# Fitting a nanobody to an ascorbate-specific IIB component

How does a protein grip a surface that mixes acidic side chains, hydrophobic groups and exposed backbone? Covering nonpolar atoms usually pays, but every polar group taken out of water needs a new partner. That is the problem posed by this site of helices, strands and loops on our target, the ascorbate-specific IIB component of the phosphotransferase system (PTS) from Spiroplasma.

Target sequence: MKKILCACGNGMGSSLMIKIKVEKVLEKLGIDGKVDTSSIGEAKGIADNYDVVLCSTYLEEDLDDCSAFVVGLENLMDEAQIEIGLKQAFNI

Starting nanobody (VHH) sequence: QVQLQESGGGLVQAGGSLRLSCAASGSTSSINFMGWYRQAPGKEREFVAGIYSDGSTKYADSVKGRFTISRDNDTVYLQMNSLKPEDTAVYYCAAFVLRLGRYPRLRRYWGQGTQVTVSS

Predicted structure:
């Protein structure tokens, strides 16, 4: 089972919607995955526990030292961007 | 290490067509995905169309049936038909490269952008 982290900056209200969209894309791609969300600050401390971290492109450098595959997106609410990013991270 | 050169933007009447081109140069053998994004004033940059290294394509719902992406070597084309005022934006070419190393990363390269303006 793959572990995905969505590092959502400070946005409290959008985190659930982003999680739902990521889960929808995982189902579409046939990936058995668990999706967690965090702030970018929390993500720096836990990112190494994940296979993939999705974040805004503006925040990628904050995660440059972790072992997770970090994918910056221009819009985390855009399912097409999520799909493109996950396909690249999982090489499918 | 990858440079992208866009061309083909301009002003067109609603219902018209434009063809955008994006030529990649430099270390292009590692490009896994090329595509087009767009950004209207006051909006976030959104995905438009893209082509993966295996040749498969993806389109935003808002452009399906009107836009066609194609690739010839390291050049990607976006044929935009039946243009609407809502398509007005700066269009950016993007190339995504998987950089291998201790921790693999997806590196993104962007063109300068080309303006597309659709008048009613």
């Amino acid at each position: 089972m793959k572990k995905i982290l969505c590092a959502c900056g400070n946005g409290m209200g959008s985190s659930l919607m982003i999680k739902i969209k990521v889960e929808k894309v995982l189902e579409k791609l046939g990936i058995d995955g668990k999706v967690d969300t965090s702030s970018i600050g929390e993500a720096k401390g836990i990112a190494d526990n994940y296979d993939v971290v999705l974040c805004s492109t503006y925040l990628e450098e904050d995660l440059d030292d972790c072992s997770a595959f970090v994918v910056g997106l221009e819009n985390l609410m855009d399912e097409a961007q999520i799909e493109i990013g996950l396909k690249q991270a999982f090489n499918i | 290490q990858v440079q992208l050169q866009e061309s083909g933007g301009g002003l067109v009447q609603a219902g018209g067509s434009l063809r955008l081109s994006c030529a990649a140069s430099g270390s292009t053998s590692s490009i896994n995905f090329m595509g087009w994004y767009r950004q209207a004033p006051g909006k976030e940059r959104e995905f438009v169309a893209g082509i993966y290294s295996d040749g498969s394509t993806k389109y935003a719902d808002s452009v399906k049936g009107r836009f066609t992406i194609s690739r010839d070597n390291d050049t990607v084309y976006l044929q935009m038909n039946s243009l609407k005022p809502e398509d007005t934006a700066v269009y950016y070419c993007a190339a995504f490269v998987l950089r291998l190393g201790r921790y693999p990363r997806l590196r993104r390269y962007w063109g300068q952008g080309t303006q597309v303006t659709v008048s009613s």

Every structure and every effect on binding here is computed, not measured. Residues are numbered sequentially along each chain, rather than by an antibody scheme. Each round makes a replacement in the baseline, the best design so far.

## Round 1: Arg102 to Glu

The binder's Arg102, in its third binding loop (CDR3), has no lasting contact with the target. Would reversing its charge with Glu make the binder better?

Result: Probably not; predicted binding looks far worse, and Arg stays. The variant cannot be placed reliably on the target, which the contacts do not explain.

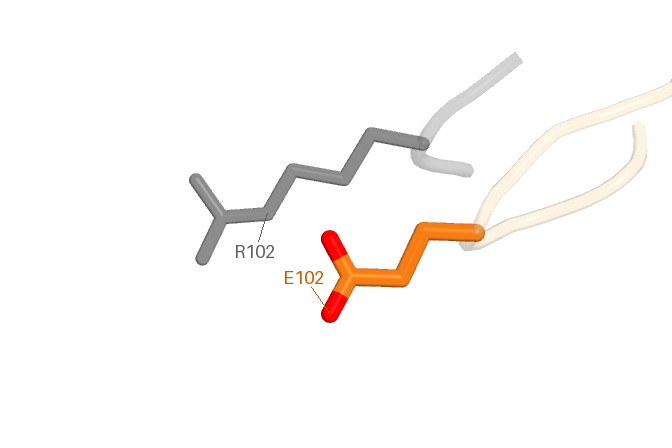
Arg102 to Glu, overlaid on the earlier pose, with the old side chain gray and the new one orange; target residues, blue in close-ups, are too distant to appear here. The close-ups each come from a single predicted structure, whose polar contacts are dashed; the text follows the consensus of the predictions, so the two can differ.

## Round 2: Leu106 to Met

Leu106, in CDR3, rests against the target's Phe69 and Gln88. True or false: Met here makes the nanobody a weaker binder.

Result: True, it is predicted to become far weaker, so the baseline stands. No convincing bound arrangement emerges. Met is also hydrophobic, but its longer, more flexible chain may fit poorly.

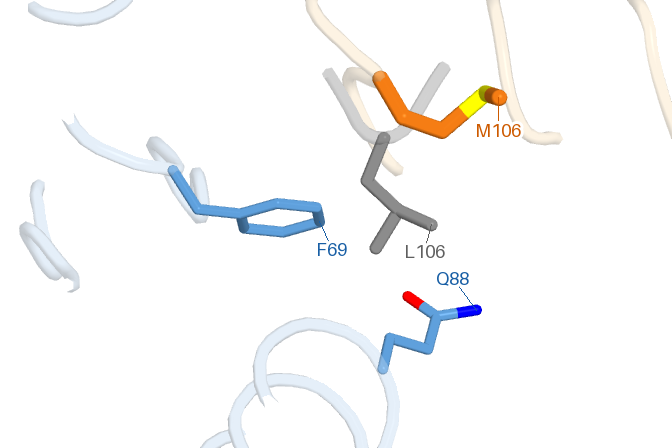
Leu106 to Met, beside the target's Phe69 and Gln88.

## Round 3: Arg108 to Leu

Arg108, in CDR3, forms a salt bridge with target Glu60 and lies against Gly72, hydrogen-bonding to its backbone. Is complex formation favoured or disfavoured by Leu here?

Result: Favoured, by prediction, and Leu108 enters the baseline. Leu gives up those contacts and leans on target Gln81. Elsewhere, binder Asn32 meets target Gln88, binder Tyr37 hydrogen-bonds to target Asp78, and binder Phe96 reaches target Leu73. A smaller, nonpolar side chain may let the surrounding interface settle, outweighing the lost salt bridge.

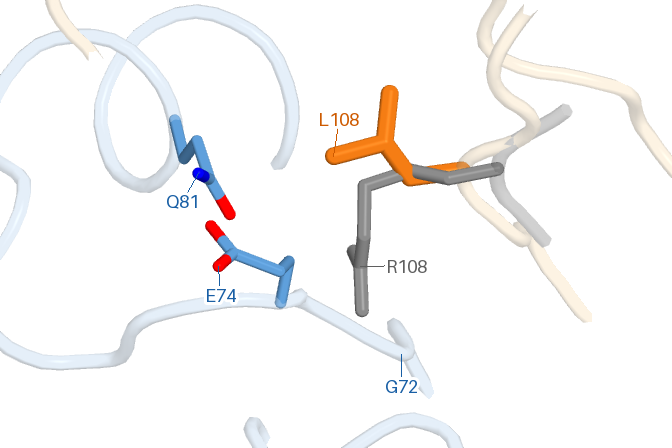
Arg108 to Leu, overlaid on the variant's pose, with target Gly72, Glu74 and Gln81.

## Round 4: Leu108 to Ser

The binder's Leu108 now touches target Gln81. Would the nanobody bind better or worse with a small, polar Ser here?

Result: Worse, in the prediction, and Leu is kept. Ser108 hydrogen-bonds to target Thr57 and the Gly72 backbone, while binder Trp110 picks up Gln81. These bonds partly replace bonds to water, so they probably cannot repay the loss of hydrophobic bulk.

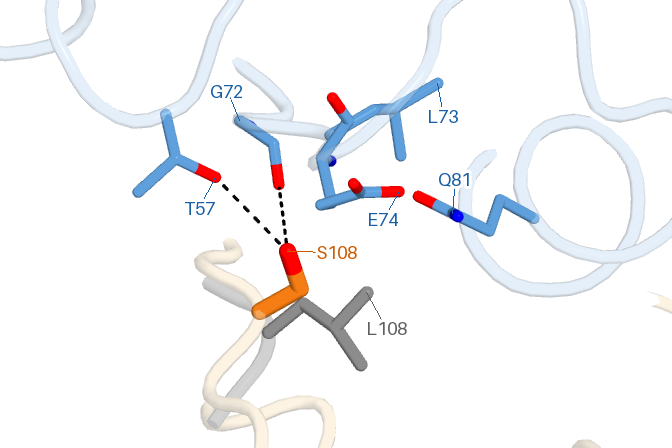
Leu108 to Ser, with target Thr57, Gly72, Leu73, Glu74 and Gln81.

## Round 5: Phe33 to Ile

Phe33, in CDR1, lies against Ile84 on a target helix. Does replacing it with Ile favour binding or disfavour it?

Result: It strongly disfavours predicted binding, and Phe remains. The nanobody finds no dependable position on the target, suggesting that hydrophobicity alone cannot substitute for the ring's reach and flat face.

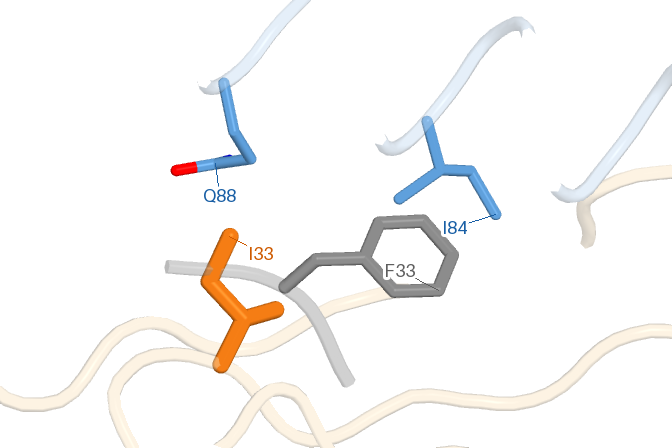
Phe33 to Ile, near target Ile84 and Gln88.

## Round 6: Tyr52 to Gly

Tyr52, in CDR2, touches the target's Ile84, Lys87 and Gln88. Would Gly make the binder better?

Result: Probably not; modelled binding looks worse, so Tyr stays. Gly52 holds no stable contact, and the binder also loses those of Asn32 with target Gln88, Phe33 with Ile84 and Tyr37 with Asp78. Binder Tyr37 instead meets Ile84, while binder Glu44 pairs with target Lys28 but nears the like-charged Glu83. The ring may help seat neighbouring residues on the helix.

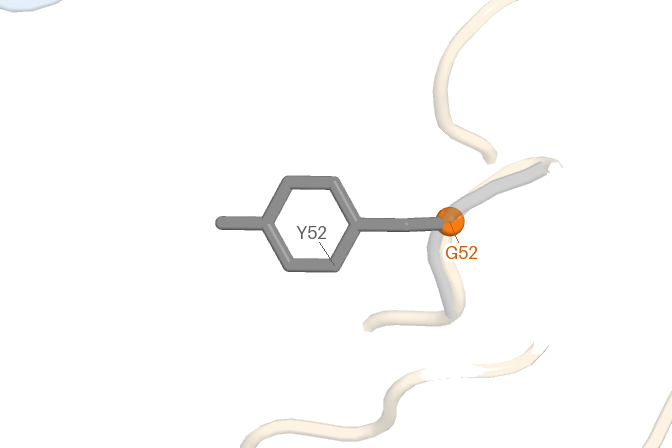
Tyr52 to Gly, overlaid on the variant's pose, with no target residue near enough to draw.

## Round 7: Leu106 to Met, alongside Leu108

In the present baseline, binder Leu106 contacts target Phe69, Val71, Gly85 and Gln88, and its backbone hydrogen-bonds to those of Val70 and Gly72. True or false: Met weakens binding in this setting.

Result: True, computed binding is far weaker, and the baseline is unchanged. Again no reliable complex appears. Since Met fares badly with either Arg or Leu at 108, its own shape is the likely difficulty.

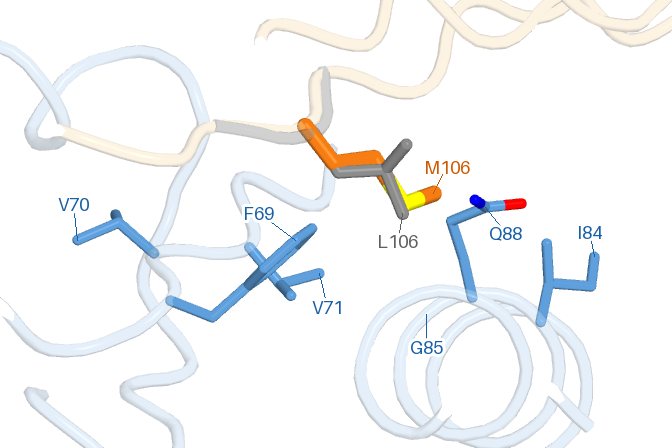
Leu106 to Met, among target Phe69, Val70, Val71, Ile84, Gly85 and Gln88.

## Round 8: Leu98 to Val

Leu98, in CDR3, sits against the ring of target Phe69. Is complex formation favoured or disfavoured by Val?

Result: Disfavoured, the prediction says, and Leu is retained. Val98 keeps no consistent contact with the target. Being a carbon shorter, it probably cannot reach the ring.

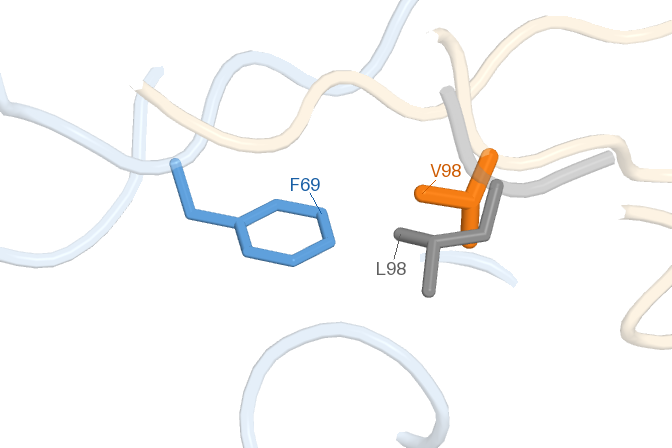
Leu98 to Val, beside target Phe69.

## Round 9: Phe96 to Asp

Phe96, in CDR3, covers the target's Leu73, Ile84 and Gly85. Would the nanobody bind better or worse with Asp?

Result: Far worse, as modelled, so Phe stays. The variant has no trustworthy placement. Asp removes the ring and would press a charge against nonpolar surface, and both are likely to be costly.

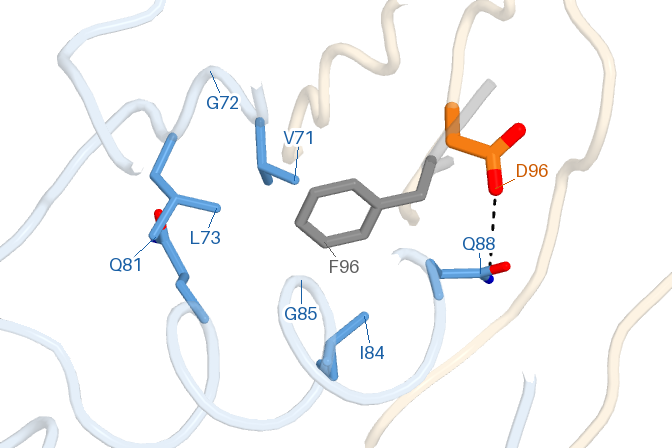
Phe96 to Asp, with target residues including Leu73, Ile84 and Gly85.

## Round 10: Ser56 to Trp

Ser56, in CDR2, only grazes target Lys87. Does the much larger Trp favour binding or disfavour it?

Result: It is predicted to disfavour it, and Ser remains. For all its size, Trp56 establishes no steady contact. The contacts leave the decline unexplained.

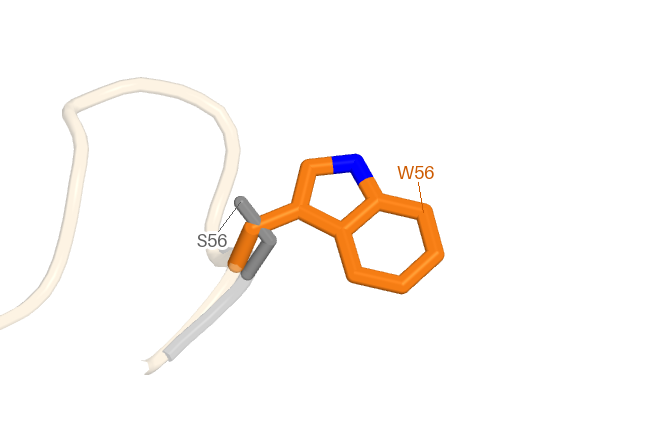
Ser56 to Trp, overlaid on the variant's pose, with no target residue within drawing range.

## Round 11: Leu106 to Glu

Binder Leu106 touches target Phe69, Val71, Gly85 and Gln88 while pairing with the backbone of Val70 and Gly72. Would Glu make the binder better?

Result: Probably not; expected binding is far worse, and the baseline holds. Glu106 keeps the backbone bonds and still touches Phe69 and Gln88, but lets go of Val71 and Gly85. Binder Tyr37 also loses its bond to target Asp78. A carboxylate probably pays heavily for leaving water in this partly nonpolar spot.

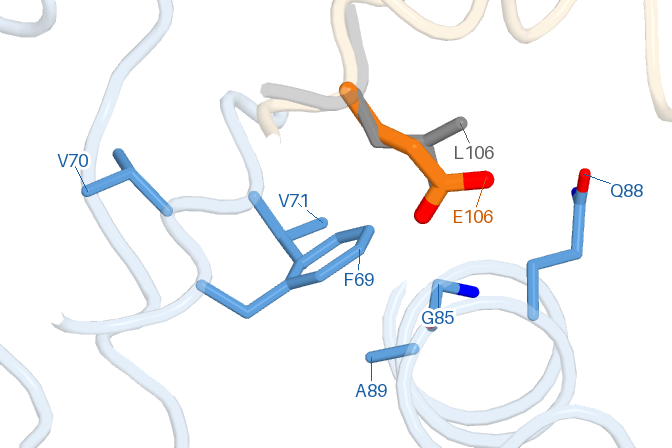
Leu106 to Glu, among target Phe69, Val70, Val71, Gly85, Gln88 and Ala89.

## Round 12: Phe33 to Ala

Return to the binder's Phe33, resting on target Ile84. True or false: trimming it to Ala weakens binding.

Result: True, predicted binding becomes far weaker, and Phe is kept. As with Ile, no credible docked arrangement emerges. Neither aliphatic side chain stands in for Phe, which points to a need for the ring's size or shape.

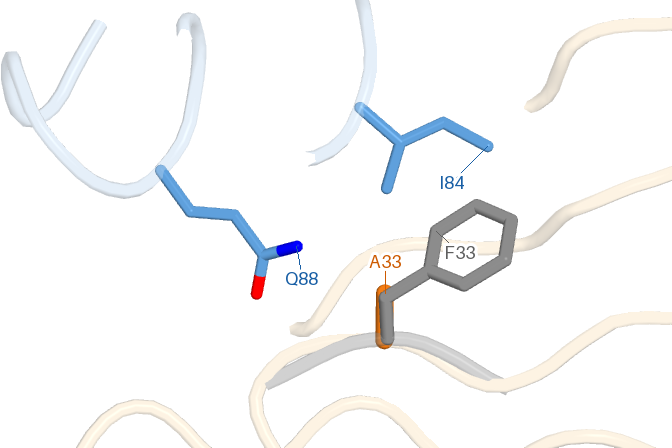
Phe33 to Ala, overlaid on the earlier pose, with target Ile84 and Gln88.

## Round 13: Leu108 to His

The binder's Leu108 leans on target Gln81. Is complex formation favoured or disfavoured by His?

Result: Strongly disfavoured, as computed, so Leu stays. His108 touches target Leu73 and Ile84, hydrogen-bonds to Gln88, and bonds through its backbone to Thr57 and Gly72. Binder Tyr37 trades target Asp78 for Ile84, while binder Asn32 and Tyr52 lose Gln88 and Ile84, respectively. A rigid, polar ring may suit these hydrophobic neighbours poorly, despite its new contacts.

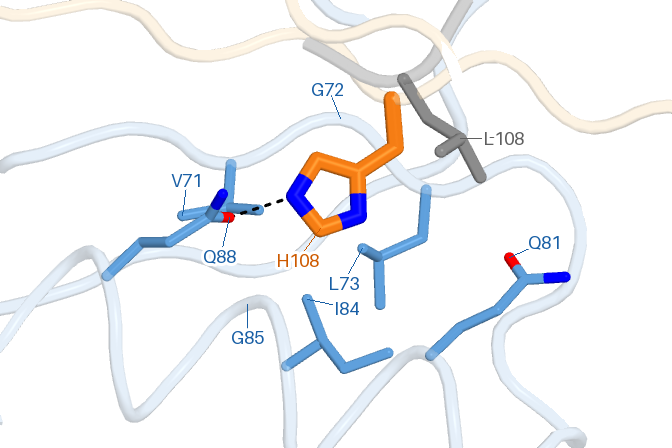
Leu108 to His, with target residues including Gly72, Leu73, Gln81, Ile84 and Gln88.

## Round 14: Phe96 to Leu

Binder Phe96 lies over target Leu73, Ile84 and Gly85. Would the nanobody bind better or worse with Leu, which is also nonpolar?

Result: Far worse, by prediction, and Phe remains. The complex cannot be modelled with confidence. Since Leu and Asp both fare badly, charge cannot be the whole story; the broad aromatic ring seems to matter.

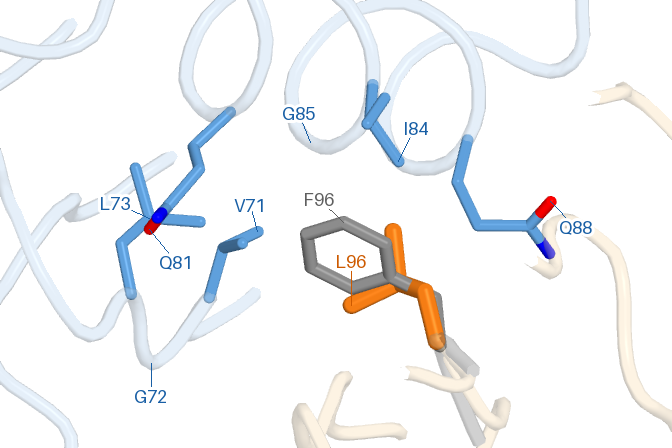
Phe96 to Leu, with target residues including Val71, Leu73, Ile84 and Gly85.

## Round 15: Leu106 to Ile

Binder Leu106 contacts target Phe69, Val71, Gly85 and Gln88, with backbone bonds to Val70 and Gly72. Does its isomer Ile favour binding or disfavour it?

Result: It strongly favours predicted binding, and Ile106 joins Leu108 in the baseline. Ile keeps these contacts except Gly85, and the nanobody shifts on the target. Binder Gln1 now hydrogen-bonds to the backbone of target Thr57 and touches Tyr58, and binder Tyr37 moves from target Asp78 to Ile84. Binder Asn32 and Phe33 release target Gln88 and Ile84, respectively.

Unlike Leu, Met or Glu, Ile branches at its beta carbon, which favours an extended backbone. That may steady the pairing with the target strand, though the gain could also come from the wider rearrangement.

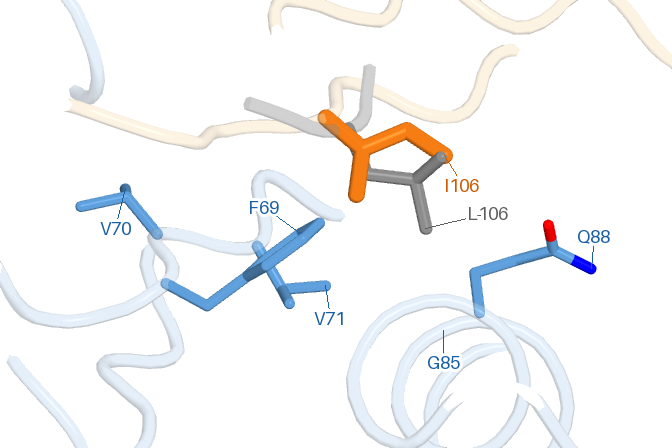
Leu106 to Ile, among target Phe69, Val70, Val71, Gly85 and Gln88.

## Round 16: Leu108 to Tyr

After that shift, binder Leu108 nestles against target Leu73, Ile84 and Gly85, and pairs with the Gly72 backbone. Would Tyr make the binder better?

Result: Probably not; computed binding looks far worse, and Leu stays. Tyr108 keeps those contacts and adds a backbone bond to target Thr57, while binder Arg45 gains a salt bridge to target Asp78. However, binder Gln1 loses its bond to Thr57, and binder Phe96 leaves target Gln88. The larger ring may crowd its neighbours out of place.

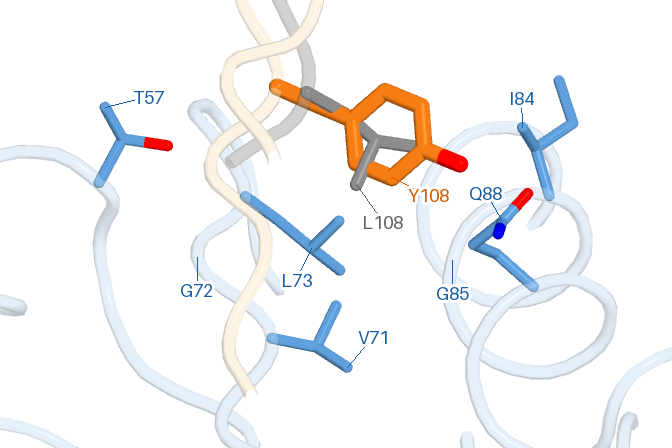
Leu108 to Tyr, with target residues including Thr57, Gly72, Leu73, Ile84 and Gly85.

## What does this target want from a binder?

The best design carries Arg108 to Leu and Leu106 to Ile. It is predicted to bind far better than the starting nanobody, with a confidently modelled interface.

Final sequence: QVQLQESGGGLVQAGGSLRLSCAASGSTSSINFMGWYRQAPGKEREFVAGIYSDGSTKYADSVKGRFTISRDNDTVYLQMNSLKPEDTAVYYCAAFVLRLGRYPRIRLYWGQGTQVTVSS

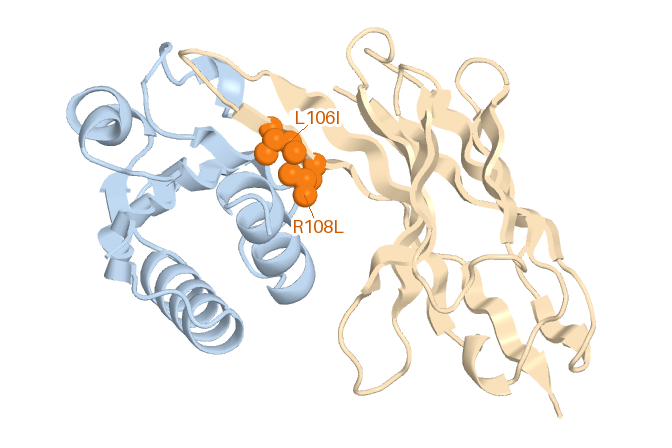
The whole final complex, with the target pale blue, the binder pale orange, and the replaced side chains, Ile106 and Leu108, as orange spheres.

The predictions favour a CDR3 that runs along the target strand, with binder Pro104, Ile106 and Leu108 pairing with the backbone at Val70 and Gly72. Position 106 does best with beta-branched, nonpolar Ile against target Phe69 and Val71. Position 108 does best with medium-sized, aliphatic Leu against target Leu73, Ile84 and Gly85.

Around this core, binder Arg99, Arg105 and Arg107 form salt bridges with the target's acidic Glu60, Glu61 and Asp65, while framework residues Tyr37, Arg45 and Trp110 cover target Ile84. No round tests those binder positions directly.

The predictions also favour keeping the binder's rings at 33, 52 and 96, along with Ser56, Leu98 and Arg102. Those comparisons precede the shift, however, and of these residues only Phe96 contacts the target in the final complex.

What should we avoid? The predictions argue against Met or Glu at 106, and against small polar, charged or ring-bearing side chains at 108. Here, matching a side chain's shape to the surface appears to matter more than adding hydrogen bonds or bulk.